The starting design is a 116-residue nanobody that sits with all three CDRs against a bacterial cyclophilin TM1367-like domain-containing protein. The structures and binding changes described here all come from computation, with nothing measured in the lab.

Target sequence: MRVRLIWPRGEAVMVLGTDVNASLVAEALPAGAMAHCWGDEVYFSLPVIAELDADATDVVDPGTVCYWVEGASVAIPFGPTPVSVTDECRLVTRVNRIGMIEGDPRALASIAEGDQLELLPVSG

Starting nanobody: QLQLVESGGGLVQAGGSMRLSCAASGTIINKWMGWHRQAPGKQRELVAKISDTVSAYDDSVKGRFTISRDNTKNTVYLQMNSLKVEDTAVYYCAAIDPRKKEWSYWGQGTQVTVSS

Predicted starting complex, target first:
């Protein structure tokens, strides 16, 4: 499932998977949310009833779309965060991986704290 | 509310060793724990941090200090070897609050004094 993520200075496409966690997030769309920034990670509240997968992880590739259960949020790291050891994309807890940003994840660097985000499924 | 209590500080000669302990009032599983220190007249600085899977160190202590954890005792340790006078500080145990994404739980600190 392809979803437009739109902010004041740009947009990107999130490609969500087909597993149960990705489907729960997809069912909450379209949605608006407020962006939060944490190093090279953008996250925003999208409450769904989810549990950590058996393969949940705290280190992901740049542009991985993650569901952060404790924060009830979608989180998308695109570079180092305050808990990174080197240059890896490291989240504050283990997360469920639910998709990927299409194209260059560095595009997310133009999202500012407090930006209004729109999440719109792509018709298709 | 997670409560943290440090122990093990005191006076030690340069070149010596000391082990600090931090007892947590609840589980440390899936939490970032860390040791910070504050020398007189200086800002508090991160010394070492540890998750369930990885640890990292400030360059000034790499090779000399080791952070470790015992999840069954909810305890974090800092083994300090080859101590230098510059390591003199109050050492604080801390934990990240995942919701705030910042170091939010702090112990009261334990004094480490390294004499020449």
């Amino acid at each position: 499932m392809r979803v437009r993520l739109i902010w004041p200075r740009g947009e990107a496409v999130m490609v969500l998977g087909t597993d149960v966690n990705a489907s729960l997030v997809a069912e909450a769309l379209p949605a608006g949310a407020m962006a939060h920034c944490w190093g090279d990670e953008v996250y925003f509240s999208l409450p769904v009833i989810a549990e950590l997968d058996a393969d949940a992880t705290d280190v992901v590739d740049p542009g991985t779309v993650c569901y952060w259960v404790e924060g009830a949020s979608v989180a998308i790291p695109f570079g180092p965060t305050p808990v990174s050891v080197t240059d890896e994309c490291r989240l504050v807890t283990r997360v469920n991986r639910i998709g990927m940003i299409e194209g260059d994840p560095r595009a997310l660097a133009s999202i500012a704290e407090g930006d209004q985000l729109e999440l719109l499924p792509v018709s298709g | 509310q997670l409560q943290l209590v440090e122990s093990g500080g005191g006076l030690v000669q340069a070149g010596g060793s000391m082990r600090l302990s931090c007892a947590a009032s609840g589980t440390i599983i899936n939490k970032w724990m860390g040791w910070h220190r504050q020398a007189p007249g200086k800002q508090r600085e991160l010394v070492a941090k540890i998750s369930d899977t990885v640890s990292a160190y400030d360059d000034s202590v790499k090779g000399r200090f080791t952070i470790s954890r015992d999840n069954t005792k909810n305890t974090v340790y800092l083994q300090m070897n080859s101590l230098k006078v510059e390591d003199t500080a109050v050492y604080y145990c801390a934990a990240i609050d995942p919701r705030k994404k910042e170091w939010s739980y702090w112990g009261q600190g334990t004094q480490v004094t390294v004499s020449s």

Numbering runs sequentially along each chain and follows no antibody scheme. In CDR1, Trp32 lies against the target's Val83 and Arg90. In CDR2, Lys49 hydrogen-bonds to the backbone of the same target loop at Pro82 and Ser84, while Val54 and Ala56 meet target Val85. In CDR3, Pro98 covers target Val92 and Thr93. Nearby, Lys101 nestles among target Trp38, Tyr43, Trp68 and Val92, making a backbone hydrogen bond to Trp38 and a salt bridge to Glu41. Each design alters the parent sequence, meaning the best nanobody so far.

The first design combines p.Lys31Leu and p.Thr53Tyr. Lys31 has no lasting partner, and Thr53 only grazes target Asp58 and Arg90. Due to these substitutions, the predicted interaction is undermined. No reliable arrangement of the complex emerges, so contacts cannot explain the loss or assign it to either change.

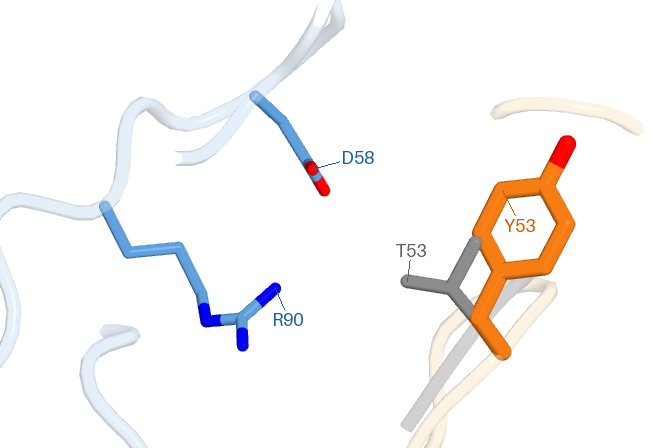
The p.Thr53Tyr site, with the old side chain in gray, the new one in orange, and target Asp58 and Arg90 in blue. In every panel, a dashed line is a polar contact in that particular model; only those that persist from model to model count as bonds in the text.

Next, p.Pro98Ile replaces the proline over target Val92 and Thr93. Predicted binding by this variant surpasses that of the parent sequence, and it is carried forward. Isoleucine keeps both partners and reaches target Glu70, while Lys49 gains contact with target Val83. The branched side chain probably covers this patch more fully.

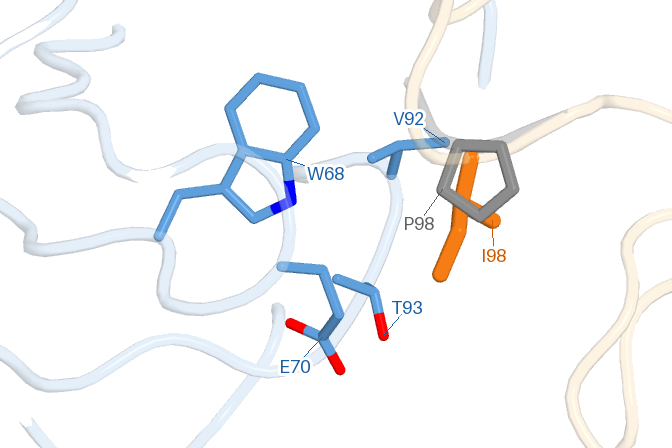
The p.Pro98Ile site with target Trp68, Glu70, Val92 and Thr93.

Now p.Trp32Phe shrinks the ring against target Val83 and Arg90, and p.Arg99Leu replaces a CDR3 arginine that skims target Trp68 and Glu70. The modelled interface is plausibly as stable as before, so neither is kept. Phe32 retains both partners and Leu99 settles against target Glu70. Elsewhere, Thr53 gains hydrogen bonds to target Asp58 and Arg90, and Lys49 loses target Val83. A level result can hide opposing effects.

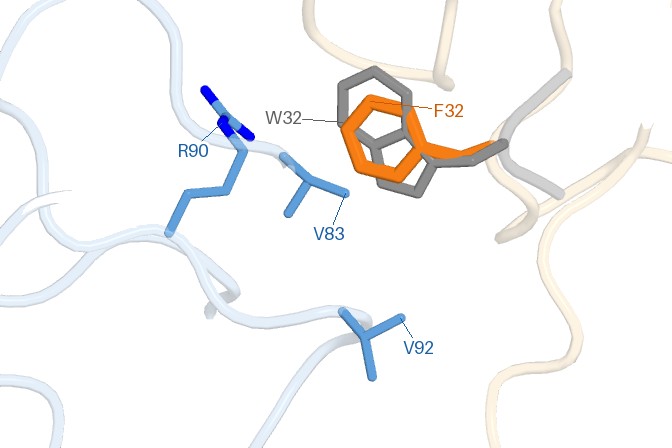
The p.Trp32Phe site with target Val83, Arg90 and Val92.

Take p.Arg99Leu alone, again replacing the arginine loosely beside target Trp68 and Glu70. Against the parent sequence, computed binding is stronger, and the leucine stays. It rests on Glu70, in a target helix, suggesting that close packing serves better here than a charge that forms no salt bridge. By inference, Phe32 offsets this gain in the previous design.

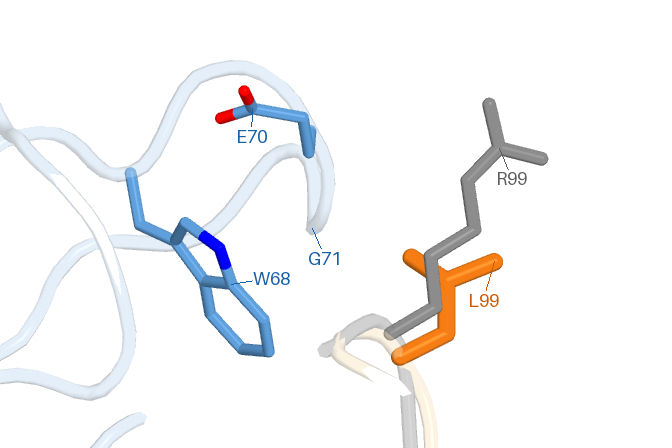
The p.Arg99Leu site with target Trp68, Glu70 and Gly71.

In CDR2, p.Val54Trp replaces a valine that now touches target Val85 and Arg90. Here the call is that predicted binding is sharply down. The nanobody can no longer be placed with confidence. An indole may simply be too large for a space that suits valine.

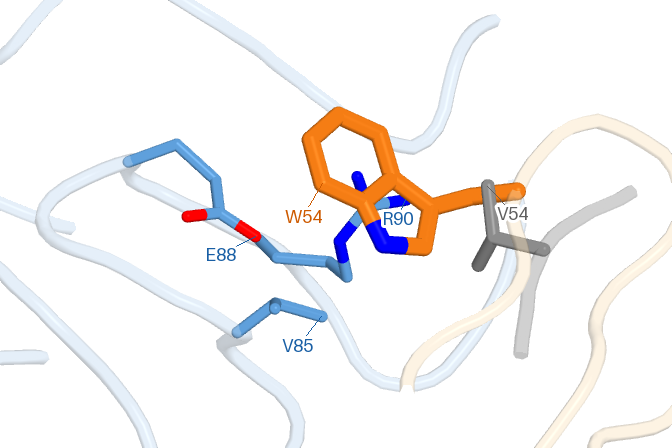
The p.Val54Trp site with target Val85, Glu88 and Arg90.

The next design pairs p.Ala56Gly, removing a methyl group that meets target Val85, with p.Glu102Ser, at a CDR3 position lacking steady contact. The pair is worth a look because it improves predicted binding, and both join the parent sequence. Gly56 only brushes target Val85 and Ser102 finds no regular partner, so contacts do not explain the gain. Backbone freedom or the removal of a negative charge might contribute, but neither substitution is tested alone.

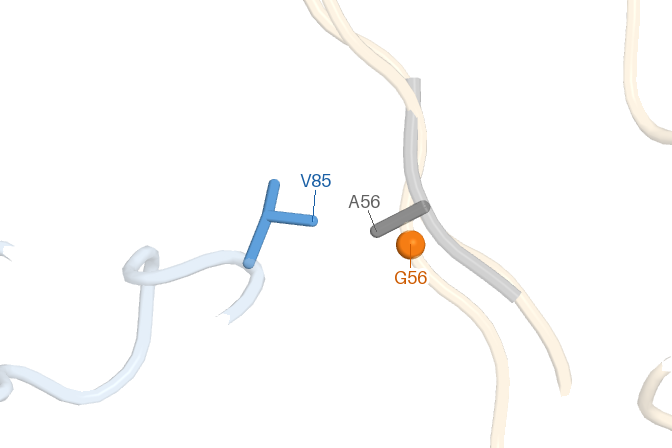
The p.Ala56Gly site with target Val85.

Consider p.Trp32Leu with p.Lys101Met. The tryptophan lies against target Val83 and Arg90, and the lysine pairs with target Glu41 amid the aromatic cluster. Due to these substitutions, the modelled interaction is severely undermined. No dependable binding geometry is found. Losing the ring, the charge or both could be responsible.

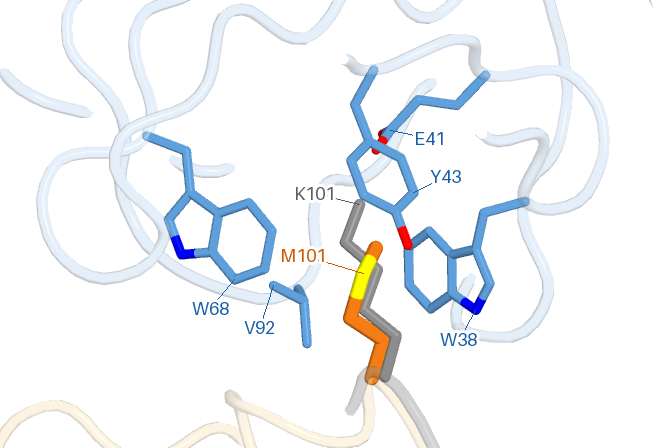
The p.Lys101Met site with target Trp38, Glu41, Tyr43, Trp68 and Val92.

With p.Lys49Phe, the change falls on the lysine that touches target Val83 and bonds to the backbone of Pro82 and Ser84. Expected binding trails far behind that of the parent sequence. The resulting complex is too uncertain to read, but a phenyl ring cannot donate hydrogen bonds to backbone carbonyls, which is a likely cause.

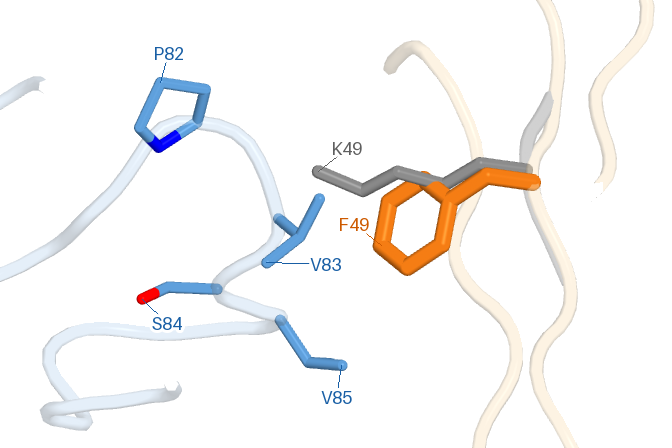
The p.Lys49Phe site with target Pro82, Val83, Ser84 and Val85.

The substitution p.Ile98Pro restores proline where isoleucine spans target Glu70, Val92 and Thr93. The computed interface is plausibly as stable as before, and the parent sequence keeps Ile98. Proline holds only target Val92, so the contacts do not account for the tie. Isoleucine's earlier advantage may depend on its surroundings, which now include Leu99.

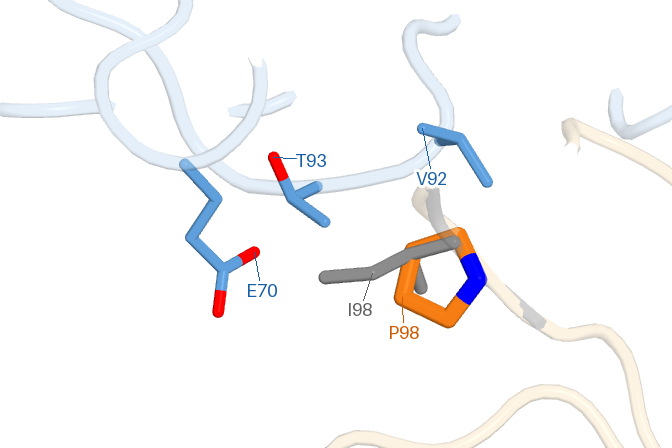
The p.Ile98Pro site with target Glu70, Val92 and Thr93.

Next come p.Gly56Val, at the glycine just reaching target Val85, and p.Ile98Asn, at the isoleucine over target Glu70, Val92 and Thr93. Versus the parent sequence, predicted binding is much weaker. Val56 contacts target Val85, while Asn98 hydrogen-bonds to target Glu70 and keeps Val92 but loses Thr93. Lys49 also loses its bond to target Ser84. Valine may crowd that loop, or asparagine's new bond may not repay the cost of shedding water.

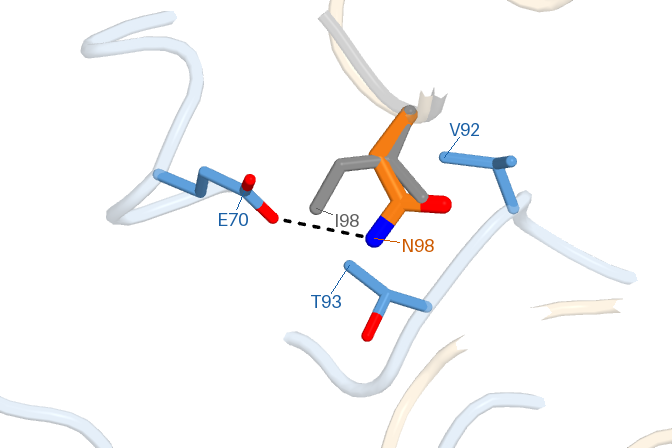
The p.Ile98Asn site with target Glu70, Val92 and Thr93.

In CDR1, p.Trp32Met puts a flexible chain in place of the ring against target Val83 and Arg90. The call is that modelled binding is steeply down. Met32 keeps only target Val83, Val54 loses target Arg90, and Lys49 gives up its bond to target Pro82 while gaining contact with Val85. A broad, rigid ring seems to support this whole region.

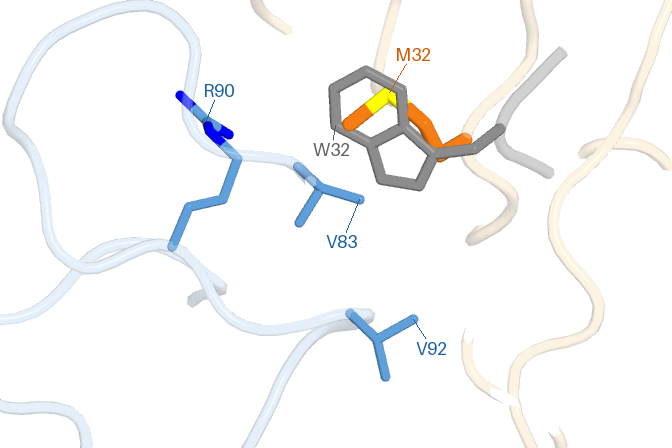
The p.Trp32Met site with target Val83, Arg90 and Val92.

In CDR3, p.Ile98Met alters the residue over target Glu70, Val92 and Thr93, and p.Lys101Arg alters the partner of target Glu41 and the aromatic cluster. This pair merits attention because it hardly moves predicted binding, and the parent sequence stands. Both new residues keep their predecessors' contacts, while Leu99 shifts from target Glu70 to Trp68. Preserving hydrophobicity at 98 and positive charge at 101 appears sufficient here.

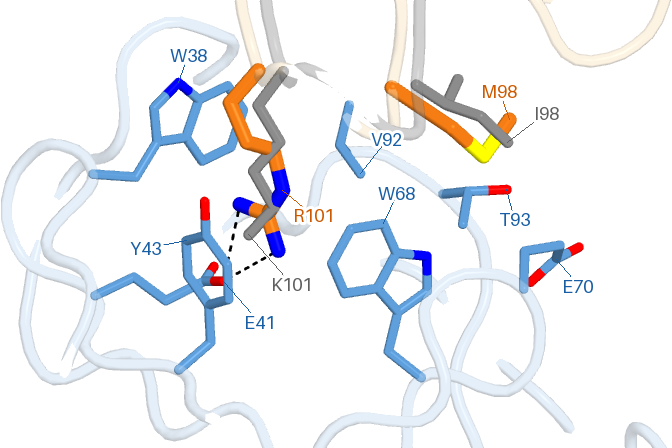
The p.Lys101Arg and p.Ile98Met sites with target Trp38, Glu41, Tyr43, Trp68, Glu70, Val92 and Thr93.

The substitution p.Ser55Phe replaces a CDR2 serine in glancing contact with target Val85. Due to this change, the computed interaction is greatly undermined. Phe55 makes the same faint contact, which leaves the loss unexplained. Its bulk might disturb the shape of CDR2.

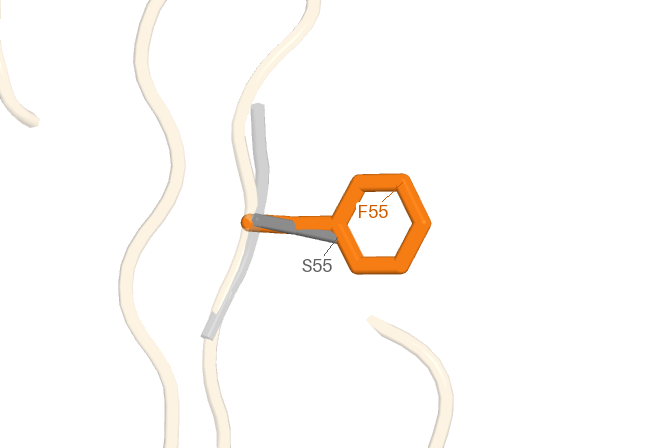
The p.Ser55Phe site, with no target residue near enough to draw.

Now p.Lys101Tyr exchanges the lysine that bridges to target Glu41 among Trp38, Tyr43, Trp68 and Val92. Predicted binding falls far short of the parent sequence's. Tyrosine keeps these neighbours and the backbone bond, but offers target Glu41 a hydrogen bond and packing in place of the salt bridge. Trp32 and Ile96 gain contacts with target Val92, and Val54 loses target Arg90. The added contacts apparently cannot replace the charge pair.

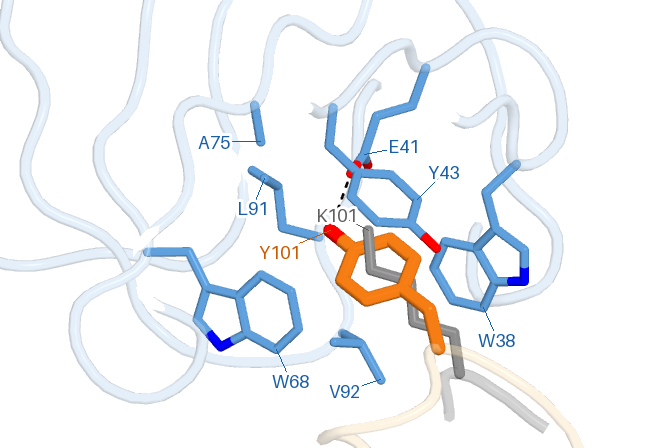
The p.Lys101Tyr site with target Trp38, Glu41, Tyr43, Trp68, Ala75, Leu91 and Val92.

Another design joins p.Leu99Ala, shortening the leucine on target Glu70, to p.Lys101Arg, at the salt bridge with target Glu41. The modelled interface is plausibly far less stable. Arg101 keeps the lysine's contacts, but Ala99 merely grazes target Trp68, and Ile98 moves from target Glu70 to Trp68. Since arginine is tolerated alongside Met98, lost packing at 99 is the likelier cause, though it is not isolated.

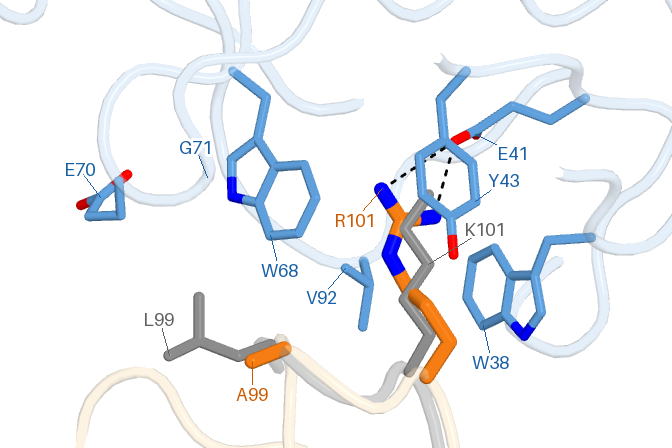
The p.Lys101Arg and p.Leu99Ala sites with target Trp38, Glu41, Tyr43, Trp68, Glu70, Gly71 and Val92.

Together, p.Ile98Asp and p.Leu99Val change both residues lying against target Glu70, the first of which also covers Val92 and Thr93. Compared with the parent sequence, expected binding is weaker. Val99 still reaches target Glu70, and Asp98 retains target Val92 and Thr93 but brings its negative charge close to that glutamate. Repulsion is a reasonable explanation, although the shorter valine may contribute.

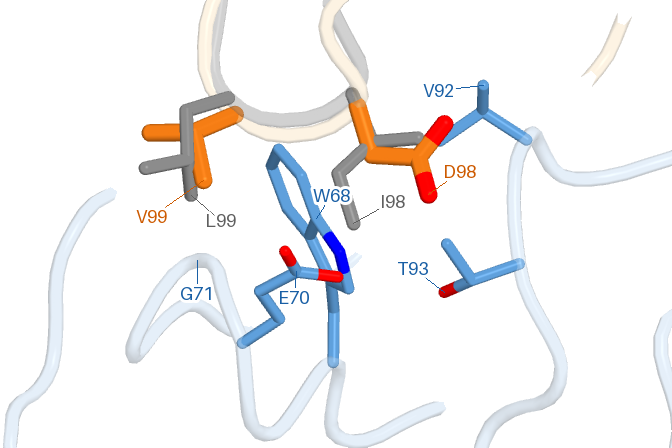
The p.Ile98Asp and p.Leu99Val sites with target Trp68, Glu70, Gly71, Val92 and Thr93.

With p.Ser55Ala, the serine skimming target Val85 loses its hydroxyl. The call is that predicted binding is flat, so serine stays. Alanine touches the same valine just as lightly, suggesting that the hydroxyl contributes little.

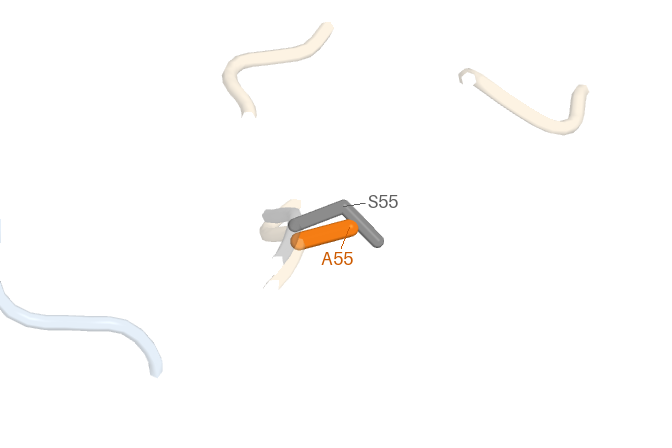
The p.Ser55Ala site, with no target residue close enough to show.

The substitution p.Ser55Asp puts a charge at that same position on the fringe of target Val85. It is instructive because it leaves computed binding about level, and the parent sequence is retained. Asp55 also makes only marginal contact. Taken with alanine and phenylalanine, this suggests that size matters more here than polarity.

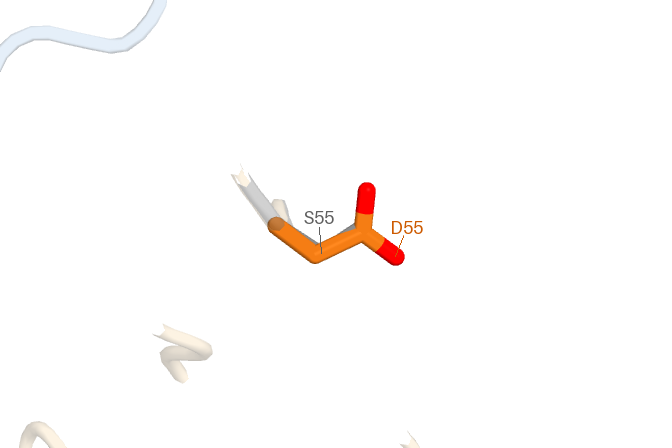
The p.Ser55Asp site, with no target residue within drawing range.

The best design overall carries p.Ala56Gly, p.Pro98Ile, p.Arg99Leu and p.Glu102Ser. Its predicted binding is far better than that of the starting design, and its interface is modelled with confidence.

Final nanobody: QLQLVESGGGLVQAGGSMRLSCAASGTIINKWMGWHRQAPGKQRELVAKISDTVSGYDDSVKGRFTISRDNTKNTVYLQMNSLKVEDTAVYYCAAIDILKKSWSYWGQGTQVTVSS

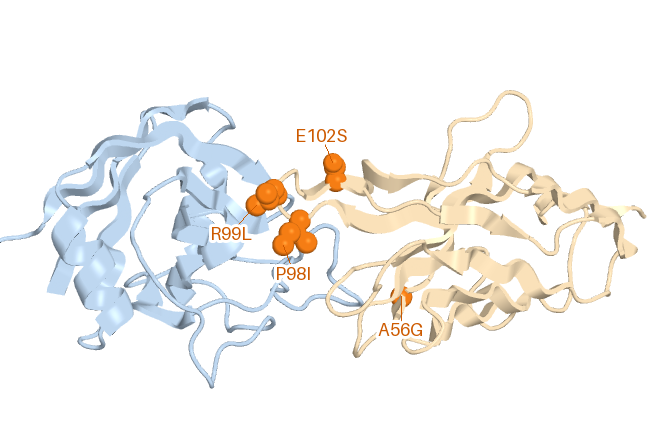
The whole final complex, with the target in pale blue, the nanobody in pale orange and the side chains that differ from the start as orange spheres.

Against this target, the predictions favor a long, positively charged side chain at binder position 101, able to lie among the target's aromatic rings and pair with its Glu41. Lysine serves, and arginine does in one combination. Along the target loop from Pro82 to Arg90, they favor an aromatic ring at 32, preferably tryptophan, a lysine at 49 to bond with the backbone, and a compact valine at 54. Over target Glu70, Val92 and Thr93, they favor nonpolar packing, with leucine at 99 and some latitude at 98. Gly56 and Ser102 are favored as a pair, while 55 accepts several small residues.

The predictions disfavor bulky aromatics at 49, 54 and 55, loss of the ring at 32 and loss of the charge at 101. Less certainly, because the evidence comes from paired substitutions, they also argue against a polar or acidic residue at 98 and a very short side chain at 99.